User: The target is a phage head-tail adaptor: MDIALLNVRIMVQKNTVTVDKIGNHKNEWTDYYSCYATASGESPSENTDAGTVVDNSKIDFTVRYCKAVSAVNSTGYRVLYDGEIYNILGIDHKNFKKRSVKLKCQKVRR

The starting minibinder is: SNRLYRIRNRLSTMHDPRVERIKDIIMDLANLNVNEDDIEEVKDTFKEIQELYSAVLKRPSPKKRKAFRIALPMLLDALKEILKEKRNQ

A model of the two together, with the target as the first chain:
């Protein structure tokens, strides 16, 4: 992957589920791995229908492969970018050589 | 590891203010006696940094300078991950 194509900085967070002393389940998001990425596929759009606003902010973050990124999955991890939270909908592992990983994300409601 | 000391020494020849932070983390890792498998990503990233630095010195361009400005933080990211893993063991 060409390092000069990296244009944003992201934080990948990991979900940890704990059970407190009274039996309640808690989800905690902690910072897991920060890296540079190529952001692509985001198209800010406003719904043209009267009275309806649809947020379709989908973004792909392409990052350089590494051990930290190899552990990321769509259910236990999410991405913070530019003050917004993005859920990971899918992960595309490119080929095995000089490889990158694409995190297919969708912004959590505004 | 002798590899970490070599990387540190070669970083000292680069004229960039971020080098001192990277060298500090390398010394922390050297004190933890990490093996070659632990530092494989660092070695790969460092080879790319050496190539970029030489290329910038030989024939600078905006693309090469941007790549070098990003590459040092990438080395820092890789080093921080290894350090975090070893301190949790």
């Amino acid at each position: 992957m060409d390092i000069a194509l990296l244009n944003v900085r992201i934080m990948v967070q990991k979900n940890t589920v704990t059970v407190d002393k009274i039996g309640n389940h808690k989800n905690e998001w902690t910072d897991y791995y920060s890296c540079y990425a190529t952001a692509s596929g985001e198209s800010p759009s406003e719904n043209t229908d009267a009275g309806t606003v649809v947020d379709n902010s989908k973004i792909d973050f392409t990052v350089r492969y590494c051990k930290a990124v190899s552990a990321v999955n769509s259910t236990g991890y999410r991405v913070l970018y530019d003050g917004e939270i993005y859920n990971i909908l899918g992960i595309d592992h490119k080929n095995f050589k000089k490889r990158s990983v694409k995190l297919k994300c969708q912004k959590v409601r505004r | 590891s002798n590899r970490l000391y070599r990387i540190r020494n070669r970083l000292s020849t680069m004229h960039d203010p971020r080098v001192e932070r990277i060298k500090d983390i390398i010394m922390d890792l050297a004190n933890l006696n990490v093996n070659e498998d632990d530092i494989e990503e660092v070695k790969d990233t460092f080879k790319e940094i050496q190539e970029l630095y030489s290329a910038v010195l030989k024939r600078p361009s905006p693309k090469k300078r941007k790549a070098f400005r990003i590459a040092l933080p990438m080395l820092l990211d890789a080093l921080k991950e290894i350090l975090k893993e070893k301190r949790n063991q």

Expert: All structures and binding effects described here are computed predictions, not laboratory measurements.

User: Call the best binder so far the template. What if it takes A to E at position 67 and D to K at position 77?

Expert: The pair is predicted to be damaging, so the template stays. Binder A67 rests on target I3 and A4, and D77 forms a salt bridge with target R9. The design has no reliable pose, but lysine plausibly repels that arginine.

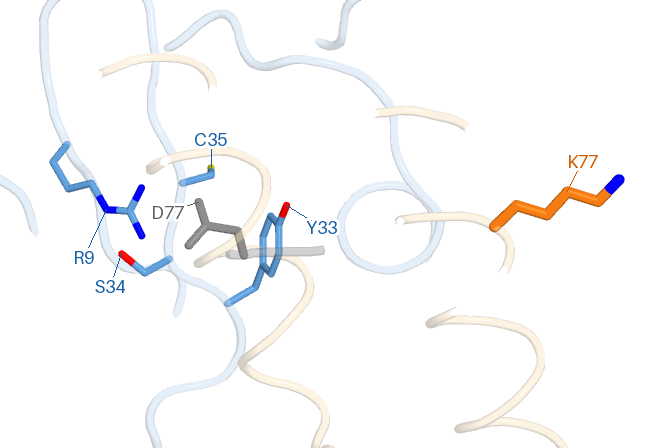
D to K at position 77 is overlaid on the template near target R9, with old side chain gray, new orange and target residues blue. Only one of the repeated predictions is pictured each time, with dashes for its possible hydrogen bonds; the description keeps to bonds found in a majority of the models.

User: And I to R at position 70, with A to I at position 71?

Expert: This is damaging too, leaving the placement uncertain. Binder I70 lies against target I3, L6 and Y36, a hydrophobic patch that probably suits arginine poorly. Binder A71 only grazes I3, and its share is unknown.

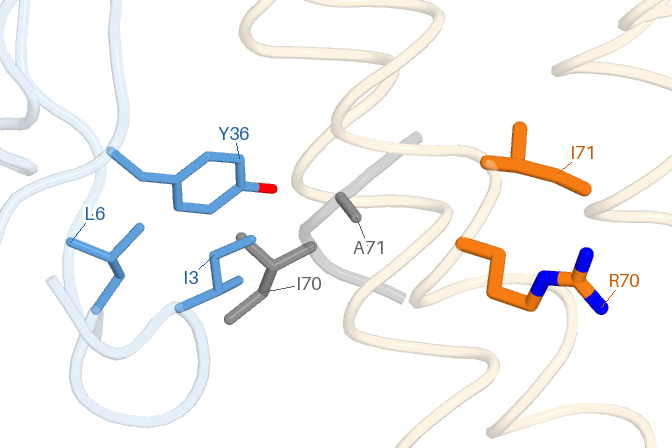
I to R at position 70 and A to I at position 71 are overlaid near target I3, L6 and Y36.

User: M to W at position 74, with K to L at position 84?

Expert: The prediction is damaging, without a dependable pose. Tryptophan may crowd methionine's place against target I3, L6 and R64, while leucine cannot replace lysine's hydrogen bond to the target Y32 backbone.

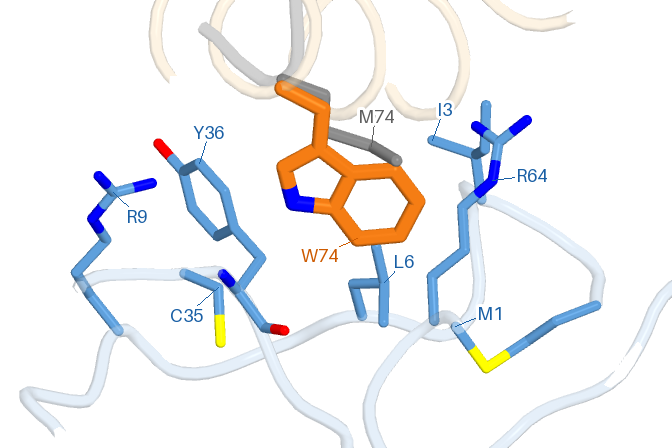
M to W at position 74 is overlaid near target I3, L6 and R64.

User: N to E at position 35, with P to Q at position 73?

Expert: This design is advantageous and becomes the template. Binder position 35, in a loop, makes no lasting contact either way. Glutamine touches target Y36 as proline does, and binder E48 gains contact with target I3. Removing proline may steady helix 4, though neither mutation is isolated.

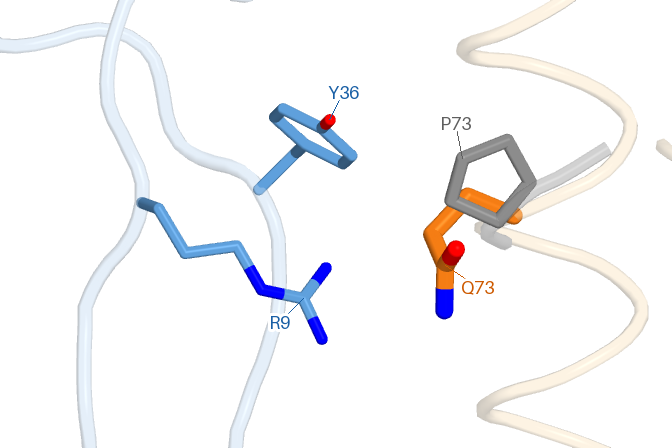
P to Q at position 73 appears beside target R9 and Y36.

User: E to G at position 41, with E to M at position 48?

Expert: Together they are strongly damaging, with no trustworthy pose. In binder helix 3, E41 touches target C66 and hydrogen-bonds to the K67 backbone, while E48 pairs with target R64. Losing both acids probably loosens this helix's hold.

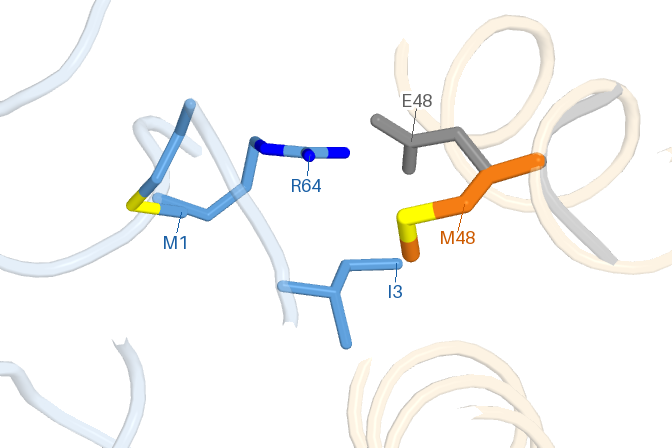
E to M at position 48 is overlaid near target I3 and R64.

User: What about E to F at position 81?

Expert: It is strongly advantageous and joins the template. Glutamate touches target Y33 and A68, and phenylalanine adds Y32. An aromatic ring likely suits this tyrosine-rich surface better than a charge that prefers water.

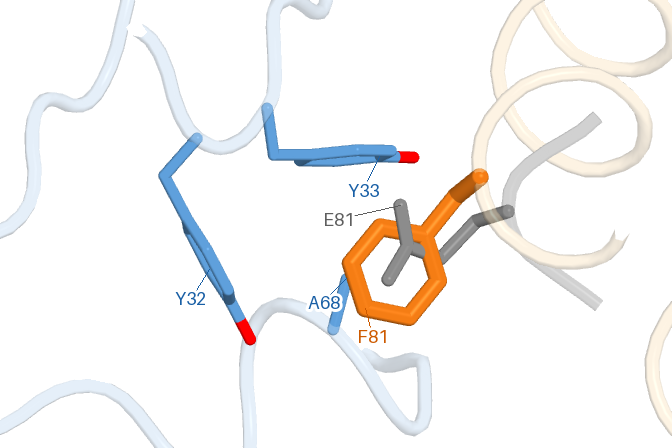
E to F at position 81 faces target Y32, Y33 and A68.

User: Q to V at position 73, with A to I at position 78?

Expert: The pair is advantageous, and both carry forward. Valine keeps contact with target Y36 but drops R9, while isoleucine, like alanine, only brushes target Y33. Elsewhere, binder D37 and D38 gain salt bridges to target K67. The local contacts do not explain the gain.

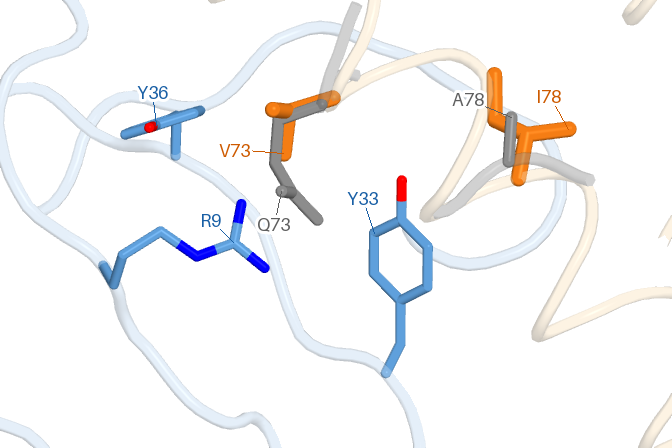
Q to V at position 73 and A to I at position 78 appear with target R9, Y33 and Y36.

User: E to D at position 41, with I to T at position 70?

Expert: These are tolerated, with no real change, so the template stays. Aspartate keeps the hydrogen bond to target K67. Threonine retains target I3 and Y36 but loses A4 and L6, and binder M74 picks up L6, perhaps compensating. Binder D37 and K63 lose their salt bridges.

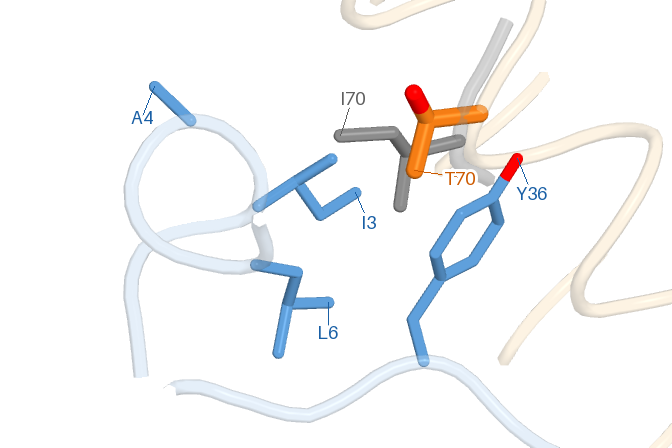
I to T at position 70 sits beside target I3, A4, L6 and Y36.

User: D to F at position 37, with E to D at position 41?

Expert: This is severely damaging, and no clear pose emerges. Since aspartate at 41 is tolerated in the previous design, suspicion falls on phenylalanine, which puts a bulky nonpolar ring where an acid meets target K67.

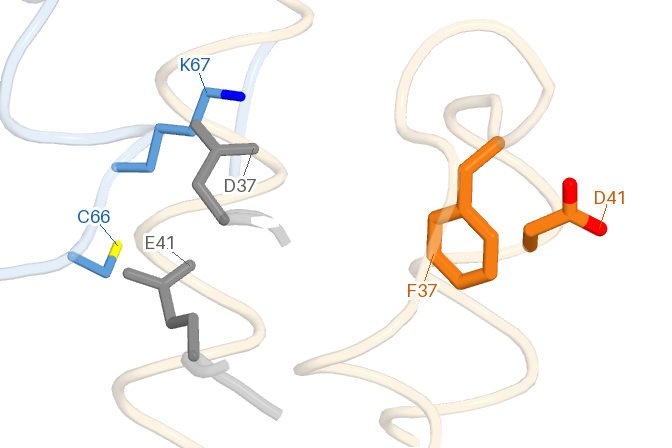
D to F at position 37 and E to D at position 41 are overlaid near target C66 and K67.

User: How about D to N at position 77?

Expert: The mutation is predicted to be strongly damaging. Asparagine still touches target Y33 and hydrogen-bonds to the S34 backbone, but the salt bridge to target R9 disappears, as do those of binder D37 and K63. With size nearly unchanged, the negative charge seems to be what matters.

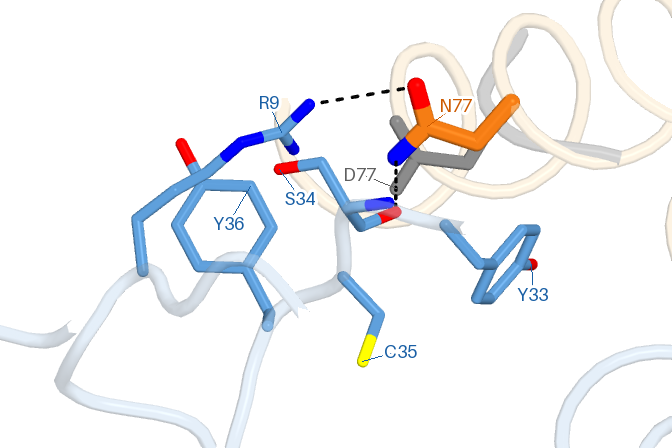
D to N at position 77 appears beside target R9, Y33 and S34.

User: I to V at position 78?

Expert: It is tolerated, making little difference, and the template keeps isoleucine. Both side chains merely skim target Y33, so the missing carbon probably has little to do there.

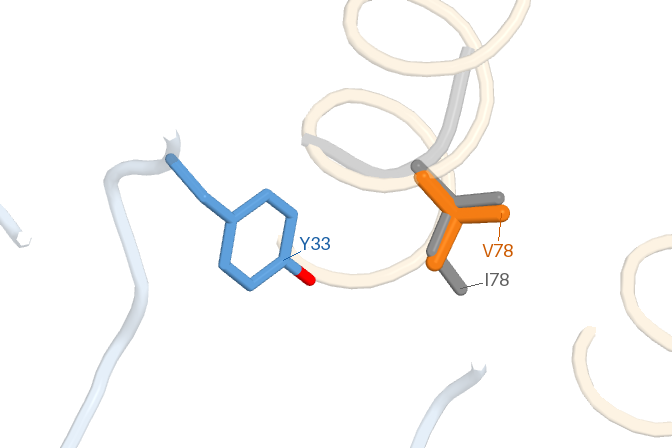
I to V at position 78 lies near target Y33.

User: K to Y at position 63, with D to L at position 77?

Expert: The effect is heavily damaging, and the binder cannot be placed reliably. Binder K63 pairs with target D2 and touches A4, while D77 pairs with target R9. Neither uncharged replacement can make a salt bridge.

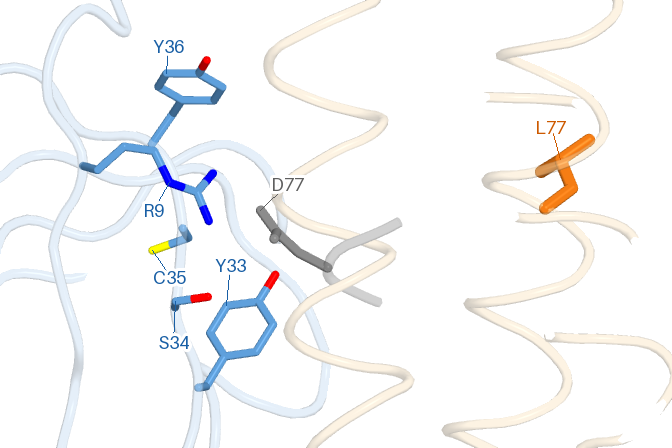
D to L at position 77 is overlaid near target R9 and Y33.

User: E to Q at position 48, with D to Y at position 77?

Expert: This design is also strongly damaging, with an uncertain pose. It removes the acidic partners of target R64 and R9, a likely cause, though the cost at 48 cannot be separated out.

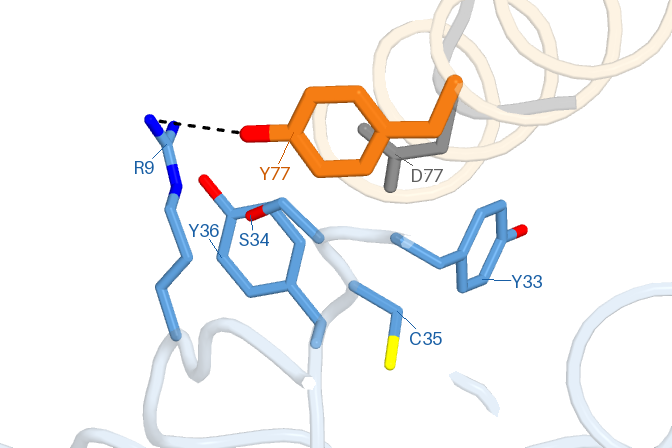
D to Y at position 77 appears with target R9, Y33 and Y36.

User: M to W at position 74, with I to E at position 78?

Expert: They come out as damaging. Tryptophan touches target R64 as methionine does, and that arginine gains a salt bridge from binder E78 and a hydrogen bond from binder T45. However, binder D37 and D38 lose target K67, which may outweigh the new contacts.

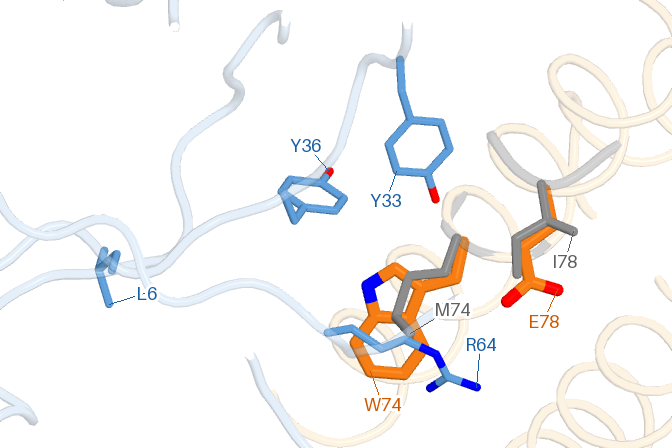
M to W at position 74 and I to E at position 78 appear with target Y33 and R64.

User: What does K to M at position 63 do?

Expert: It is severely damaging, leaving no dependable pose. Methionine has similar length but no charge to offer target D2. Positive charge probably matters here, although the design with threonine at 70 loses this salt bridge harmlessly, so the bridge alone is an incomplete explanation.

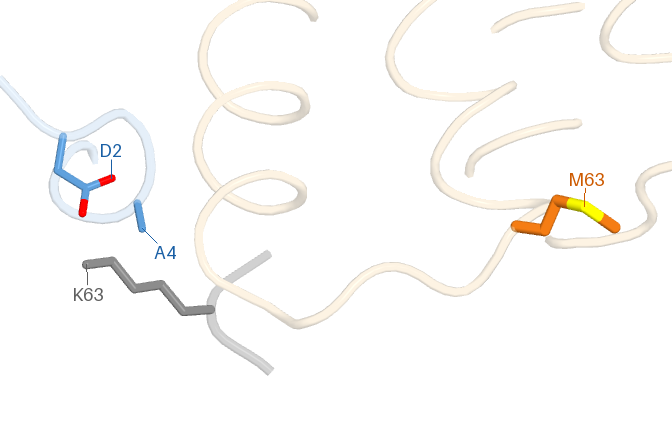
K to M at position 63 is overlaid near target D2 and A4.

User: D to Y at position 37, with V to Y at position 73?

Expert: The combination is strongly damaging, and its placement is unresolved. One tyrosine removes an acid facing target K67, and the other may be too large for valine's spot against target Y36. Either could be responsible.

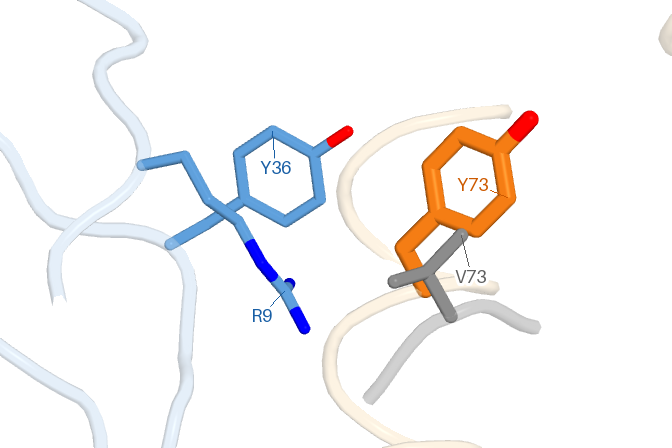
V to Y at position 73 appears near target R9 and Y36.

User: K to Q at position 66, with A to L at position 67?

Expert: This is tolerated, about level with the template, which stays. Glutamine gives up lysine's hydrogen bond to the target A4 backbone, while leucine reaches A4 as well as I3, possibly offsetting that. Binder K63 again loses its salt bridge while keeping its charge.

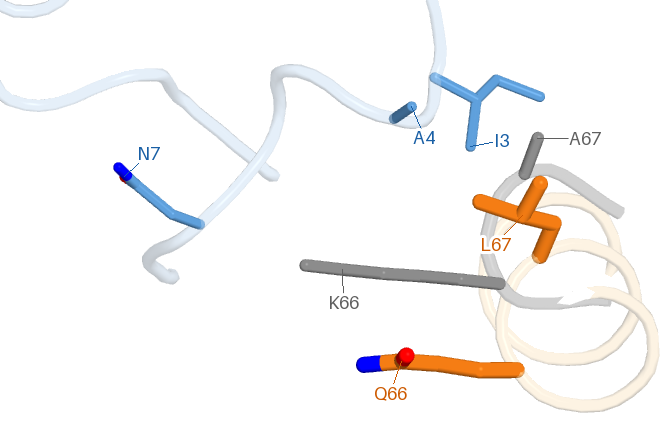
K to Q at position 66 and A to L at position 67 appear with target I3, A4 and N7.

User: E to D at position 41, with D to K at position 77?

Expert: The prediction is heavily damaging, with no settled pose. The shorter acid can reach target C66 and K67 in an earlier design, so the likelier cause is reversing the charge opposite target R9.

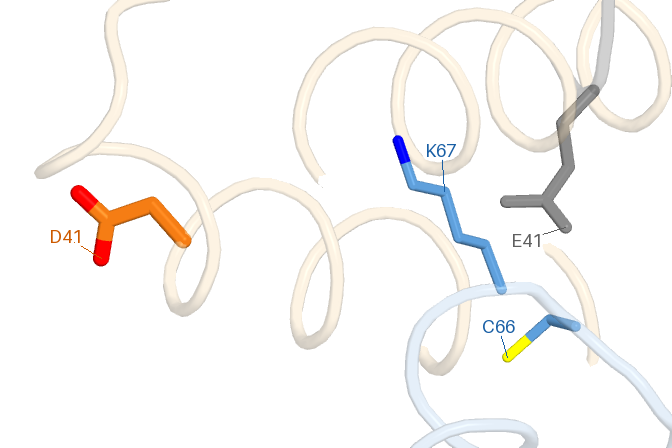
E to D at position 41 is overlaid near target C66 and K67.

User: D to N at position 37, with K to G at position 63?

Expert: These are strongly damaging, and the pose is unreliable. They remove charges facing target K67 and D2, and glycine may also weaken helix 4. Given the methionine result, the mutation at 63 could suffice.

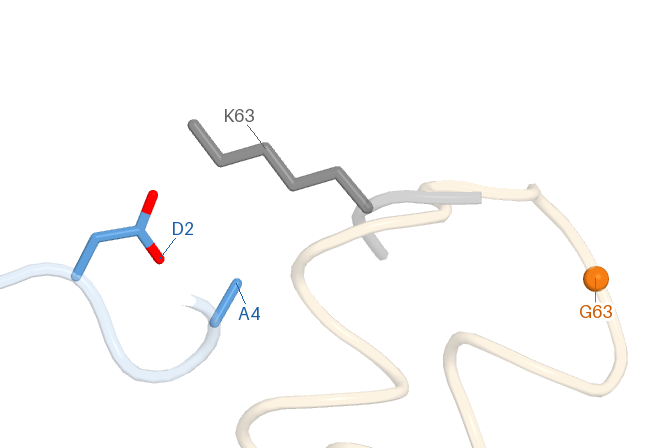
K to G at position 63 is overlaid near target D2 and A4.

User: Which design is best overall?

Expert: The template carrying E35, V73, I78 and F81, which is predicted to be far better than the start: SNRLYRIRNRLSTMHDPRVERIKDIIMDLANLNVEEDDIEEVKDTFKEIQELYSAVLKRPSPKKRKAFRIALVMLLDILKFILKEKRNQ

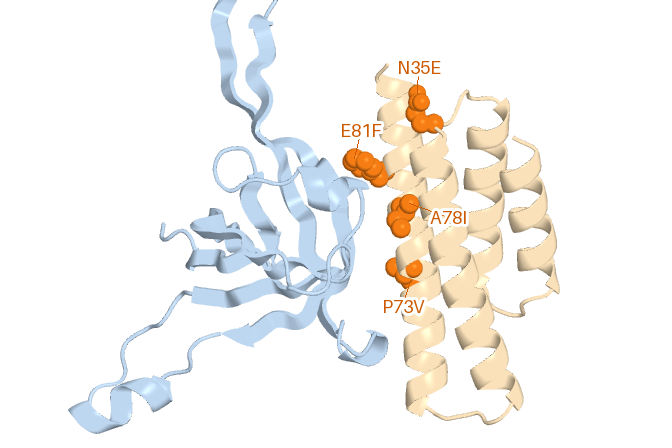
The whole complex shows the target pale blue, the binder pale orange and side chains differing from the start as orange spheres.

User: What does this target want from a binder?

Expert: The predictions favor nonpolar contacts along helix 4, supported by matched charges. Single mutations give the clearest evidence: phenylalanine at 81 against target Y32, Y33 and A68, aspartate at 77 opposite target R9, and lysine at 63 near target D2.

Paired mutations suggest keeping acids at 37 and 41 by target K67 and at 48 by target R64. They also favor isoleucine or threonine at 70, valine at 73 and methionine at 74. Positions 66, 67 and 78 allow some variation.

Above all, the predictions favor avoiding loss of charge at 63 or 77. Less certainly, they argue against arginine at 70, proline at 73 and large aromatic rings at 37, 73 or 74.